Nanobody mutations at a helix and loop surface of FliT

The chemical problem at this site on the flagellar protein FliT from Thioalkalivibrio sp. was to cover a mixed surface. Helices presented valine and phenylalanine side chains close to arginines, while an adjoining loop offered a proline, an aspartate and exposed backbone. A binder had to bury the nonpolar parts without leaving the polar groups among them short of partners. The binder here was a 122-residue nanobody.

Target sequence: MSTEAARGHLEEALVLVDEALAAAECGEWEQVSELDARCRDASRAVADALQGYDPRPLVNGFVRLRERHRRLLELAEEHRDELARASRESRRGRQGARAYEDNT

Starting nanobody: QVQLQESGGGLVQAGGSLRLSCAASGNISSIVLVGWYRQAPGKEREFVASIILEGIINYADSVKGRFTISRDNAKNTVYLQMNSLKPEDTAVYYCAVDTLSSALTAGEFDYWGQGTQVTVSS

Structure prediction before any mutation:
Amino acid sequence: MSTEAARGHLEEALVLVDEALAAAECGEWEQVSELDARCRDASRAVADALQGYDPRPLVNGFVRLRERHRRLLELAEEHRDELARASRESRRGRQGARAYEDNT
Amino acid sequence: QVQLQESGGGLVQAGGSLRLSCAASGNISSIVLVGWYRQAPGKEREFVASIILEGIINYADSVKGRFTISRDNAKNTVYLQMNSLKPEDTAVYYCAVDTLSSALTAGEFDYWGQGTQVTVSS
């Protein structure tokens, strides 16, 4: 494996997280989940391809990916908060819907 | 600003072990990459091992299985455990870091330690 292969996987991961952000803005949360899963697979491939190589040339890409993923998590948290508010405001609210552990 | 202080180098017989330390101080919360590099006389500086962000760890092929990078966040210190040392490992070992700000500005600026000599006798 090589730095070139790792760069390709990192570029793929960045595309996927950007698509997930766009889907989140459109409220398409099943698509967000699928894109995030593929992004995680691409990220794992980066780590595998980097074995034996100096990762320094790719650090900028890793930082950008982390920033975008953090933004995605913020949107997901806002969505969760909106669902919680809507549930409490319903006359028949789903008491206990948030008692389940929402693991991310 | 990040300050790096290396220690643990010295003279050791082939097959022996050393542990290098790199203590970081200053604005350390911004560090995104910590690495060890080495330079033998007359050769270019080469990559040895690194930790990126949340613990993606890489080793050069020449040291994989013999060297282990680790960190102690409570002491802001990164270690390089070097086992089964060979004369070919003789070099000055440097720790280096990239910060978030240098990574975002195209990496023009990084922080390096002063280096610690490791000499492996046959």

All structures and outcomes below were computed, so statements about binding are predictions with no affinity measurements behind them. Residues are numbered sequentially along each chain, not by an antibody scheme. Each mutant was made from, and compared with, the best design so far, called the reference.

In the starting model, the nanobody's framework residues Tyr37 and Phe47 met the target loop around Asp54. CDR2 covered the target's Pro55 and Phe62, and CDR1 touched its Val59 and Val63. From CDR3, Asp98 and Asp110 formed salt bridges with the target's Arg56.

I52F/A103G ranked worse than the starting design. In CDR2, Ile52 had rested against the target's Pro55 and Phe62, and in CDR3, Ala103 had made a backbone hydrogen bond to the target's Asn60. The mutant could not be placed on FliT with confidence, so its contacts were unknown. A phenyl ring may have been too bulky for the space, or glycine may have loosened CDR3, but the two effects could not be separated.

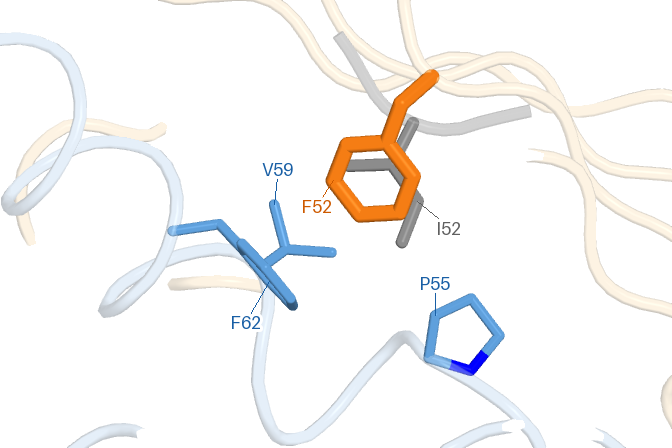
Position 52 in I52F, with the old side chain in gray, the new one in orange and the target's Pro55, Val59 and Phe62 in blue. Here and below, any dashes link polar atoms that lie close in one sampled model; the description keeps to bonds found in a majority of the models.

L100V, in CDR3, was predicted to stabilize the complex and became the reference. Leu100 had lain against the target's Val63, which the shorter valine only grazed. Elsewhere, the nanobody's Leu33 gained contact with the target's Pro55, and its Asp98 with Val59. Trimming this side chain may have let neighboring parts of the binder settle closer, outweighing the reduced local contact.

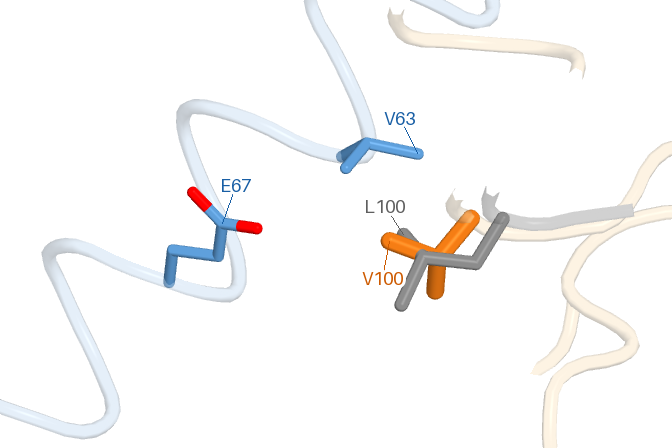
L100V beside the target's Val63 and Glu67.

E54I/I57M ranked far worse. Both CDR2 residues had been at the fringe of the interface, with Glu54 just reaching the target's Arg66 and Ile57 brushing its Gln51. No reliable binding arrangement emerged for the mutant, and such light contacts did little to explain so large a loss. Removing a negative charge near an arginine, or disturbing the shape of CDR2, might have contributed.

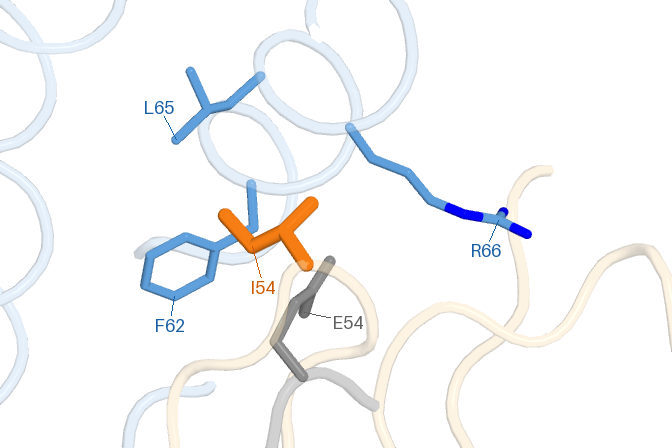
E54I with the target's Phe62, Leu65 and Arg66.

I56F/A103G left the ranking about where it was. Ile56 in CDR2 had only skimmed the target's Ala47 and Phe62, whereas phenylalanine made fuller contact with Phe62. The nanobody's Glu54 also gained a salt bridge to the target's Arg66. Glycine at 103, however, gave up alanine's contact with the target's Val59 and its backbone hydrogen bond to Asn60. Gains and losses may have cancelled, and the pair was not kept. Because A103G was tolerated here, suspicion for the earlier I52F/A103G result leaned toward I52F, though neither was tested alone.

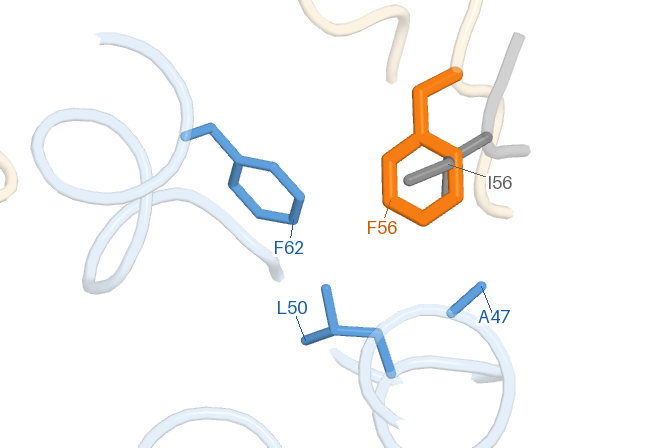
I56F among the target's Ala47, Leu50 and Phe62.

D98E was predicted to be harmless but brought no advantage, and the reference stood. The longer acid kept the salt bridge to the target's Arg56 and lost aspartate's contact with Val59. In CDR2, Asn58 gained hydrogen bonds to the backbone of the target's Leu50, Gly52 and Tyr53. The charge pair evidently allowed either side-chain length, and the extra hydrogen bonds did not translate into a better rank.

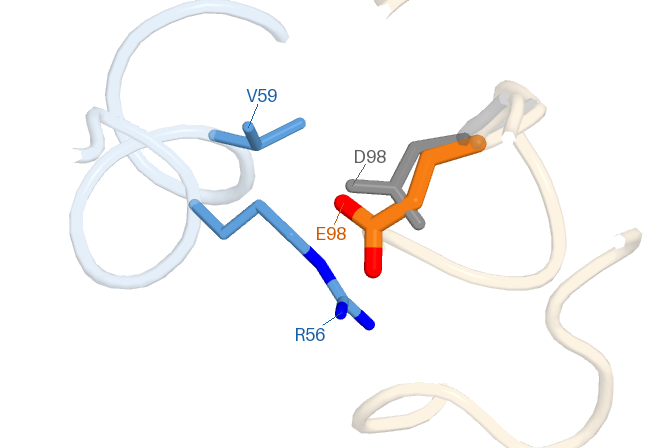
D98E next to the target's Arg56 and Val59.

S50D was expected to hurt badly. The small Ser50 of CDR2 had sat against the target's Pro55, and with aspartate there the prediction no longer settled on a trustworthy complex. A likely reason is that a carboxylate is costly to strip of water, and a proline ring offers no hydrogen bond in return. The target's nearby Asp54 could have added charge repulsion.

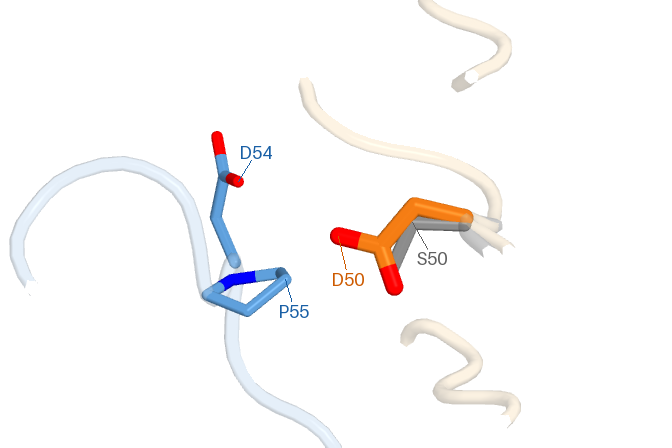
S50D laid onto the earlier design's pose, with the target's Asp54 and Pro55.

D98I ranked better and was carried forward alongside L100V. Aspartate had paired with the target's Arg56 and touched Val59. Isoleucine gave up the salt bridge but made nonpolar contact with both residues, a reasonable fit because arginine has a hydrocarbon stretch beneath its charged tip. The nanobody's Asp110 remained to pair with that charge. Leu33 lost contact with the target's Pro55, while Asn58 gained hydrogen bonds to the backbone of Leu50, Gly52 and Tyr53. Those bonds had also appeared with D98E without benefit, which suggested that the nonpolar fit at 98 mattered.

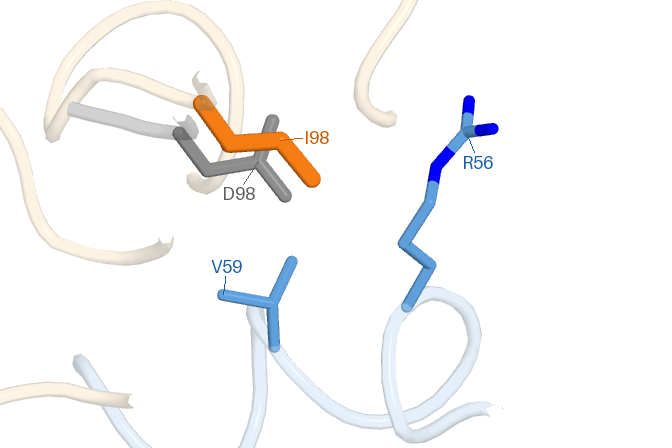
D98I with the target's Arg56 and Val59.

A103V was predicted to destabilize the complex. Ala103 had touched the target's Val59 and hydrogen-bonded through its backbone to Asn60, but valine held no lasting contact with FliT. The neighboring Leu104 also came away from the target's Val63. A side chain that branches close to the backbone may have been incompatible with the way this part of CDR3 lay along the helix, so adding nonpolar bulk ended up reducing contact.

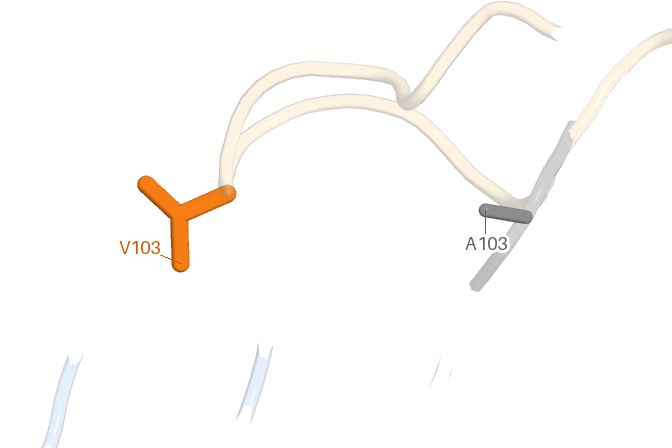
A103V, with the old binder laid onto the new pose and no target residue near enough to draw.

I98L ranked worse, despite exchanging one isomer for another. Leucine still touched the target's Arg56 and Val59, but the nanobody's Asn58 lost its hydrogen bonds to the backbone of Leu50, Gly52 and Tyr53. Leucine branches one carbon farther out than isoleucine, and that difference may have shifted how the binder sat against the target loop. Being hydrophobic was apparently not enough at this position.

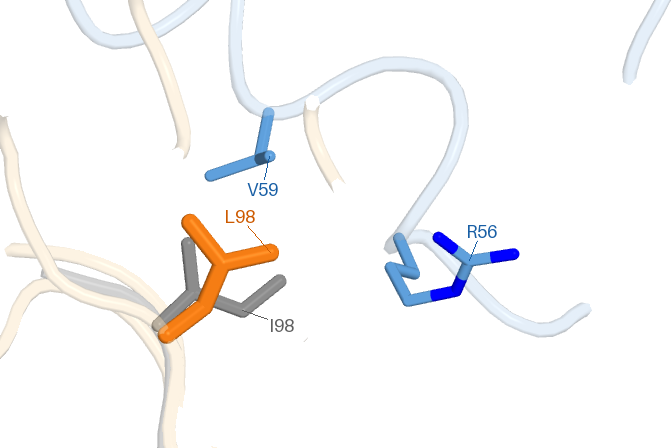
I98L against the target's Arg56 and Val59.

With T105S/G107E, the prediction was helpful to the design's rank, and this mutant became the reference. Neither CDR3 position had a persistent contact with FliT before or after. The changes appeared elsewhere: Leu33 regained the target's Pro55, Tyr37 added a hydrogen bond to its Arg56, and Phe47 reached its Gly52. An indirect effect on the shape or flexibility of CDR3 was plausible, since replacing glycine restricts the backbone, but neither mutation could be credited individually.

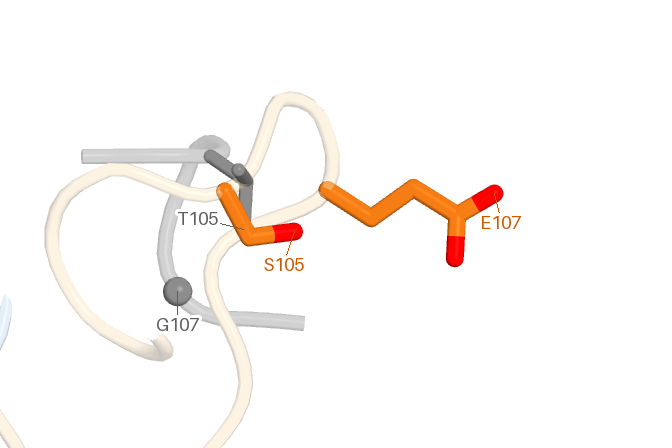
T105S and G107E, with the old binder laid onto the new pose and no target residue within drawing range.

S50L/D110W was predicted to be very harmful. Leucine at 50 still touched the target's Pro55, while tryptophan at 110 lay against Arg56 in place of aspartate's salt bridge. The nanobody's Leu33 and Tyr37 both lost contact with Arg56, including the Tyr37 hydrogen bond. With position 98 already nonpolar, this probably left the arginine short of polar partners. Crowding at position 50 could also have contributed, and the pair did not reveal which mattered more.

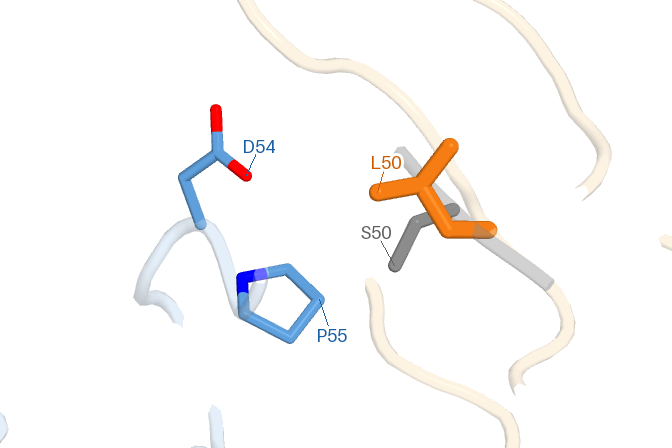
S50L beside the target's Asp54 and Pro55.

I56W made no appreciable difference to the ranking and was not adopted. Tryptophan kept isoleucine's contact with the target's Phe62 and extended to Ala47. However, the backbone hydrogen bond between the nanobody's Tyr59 and the target's Gly52 disappeared. There seemed to be room for a large ring, with the extra coverage perhaps offset by a poorer fit along the loop.

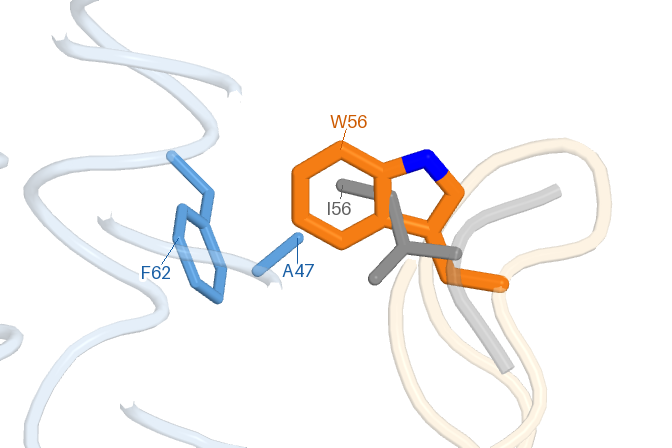
I56W with the target's Ala47 and Phe62.

Y59F, in CDR2, ranked below the reference. Both tyrosine and phenylalanine made the same backbone-to-backbone hydrogen bond with the target's Gly52, so the contacts did not account for the drop. The missing hydroxyl may have had a role within the nanobody or in facing solvent.

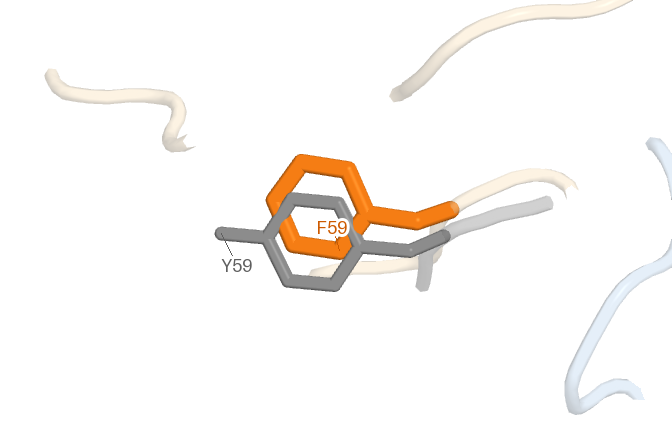
Y59F, with no target residue close enough to be drawn.

A103G/L104F was expected to hurt. Ala103 had supplied the backbone hydrogen bond to the target's Asn60, and Leu104 had covered its Val63, but neither replacement stayed in contact with FliT. Although the nanobody's Val100 gained contact with Val63, Tyr37 lost its hydrogen bond to Arg56 and Phe47 withdrew from Gly52. This stretch of CDR3 appeared to have moved off the helix, through added flexibility, the larger ring or both.

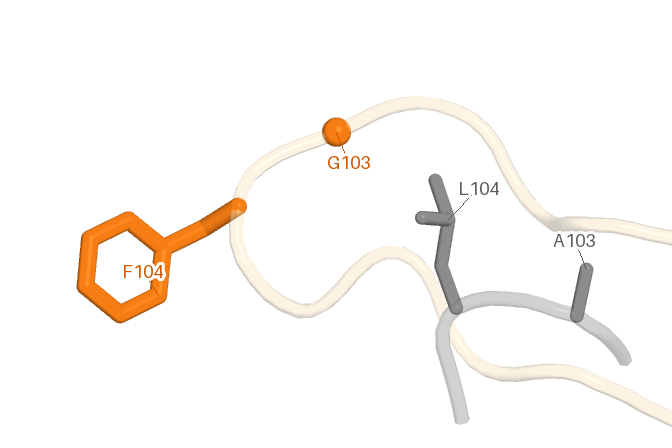
A103G and L104F, with the old binder laid onto the new pose and no target residue near enough to show.

I52V was predicted to be neutral, so isoleucine stayed. Valine preserved the contacts with the target's Pro55 and Phe62 despite being a carbon smaller. The branched nonpolar shape shared by the two residues seemed sufficient to span that patch.

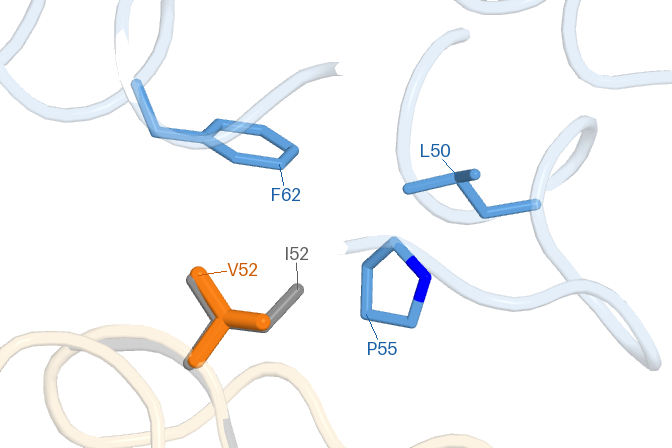
I52V near the target's Leu50, Pro55 and Phe62.

I56N ranked about level with the reference and was not retained. Asparagine lost isoleucine's contact with the target's Phe62 and found no consistent partner, and the nanobody's Ile52 slipped away from Pro55. Together with the tryptophan result, this suggested that position 56 contributed little, perhaps because Ile52 and Leu53 already covered Phe62.

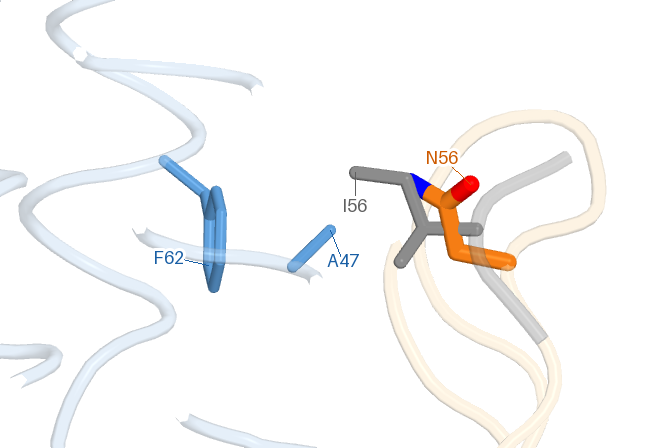
I56N with the target's Ala47 and Phe62.

The best design overall was D98I/L100V/T105S/G107E, with all its mutations in CDR3. It ranked far better than the start, although its predicted interface was only moderately confident.

Final nanobody: QVQLQESGGGLVQAGGSLRLSCAASGNISSIVLVGWYRQAPGKEREFVASIILEGIINYADSVKGRFTISRDNAKNTVYLQMNSLKPEDTAVYYCAVITVSSALSAEEFDYWGQGTQVTVSS

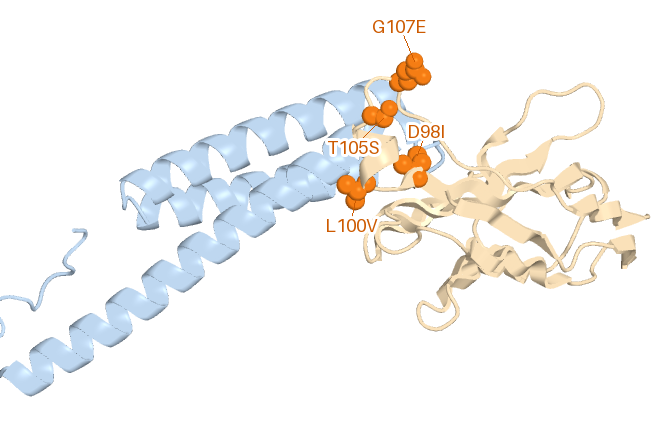
The whole final complex, with FliT in pale blue, the nanobody in pale orange and the side chains that differ from the start as orange spheres.

Taken together, the predictions favored giving the target's Arg56 both nonpolar cover and polar partners. In the final model, the nanobody's Leu33, Ile98 and Trp112 lay against it, while Asp110 supplied a salt bridge and Tyr37 a hydrogen bond. At 98, isoleucine was preferred to aspartate or leucine. Along the target helix, the favored arrangement had valine at 100, Ala103 bonded through its backbone to Asn60, and Val32 and Leu104 against Val63. Ser105 and Glu107 helped as a pair without a steady contact of their own.

At the target loop, the favored design used the aromatic framework residues Tyr37 and Phe47, with Asn58 and Tyr59 hydrogen-bonding to exposed backbone. Small, uncharged Ser50 suited the target's Pro55, and isoleucine or valine at 52 bridged Pro55 and Phe62, while position 56 accepted widely different side chains. The predictions argued against aspartate at 50, valine at 103, and removing the Tyr59 hydroxyl. Extra bulk at 50, 52 or 104, methionine at 57, and loss of the acid at 54 or 110 also warranted caution, though each was seen only within a double mutant.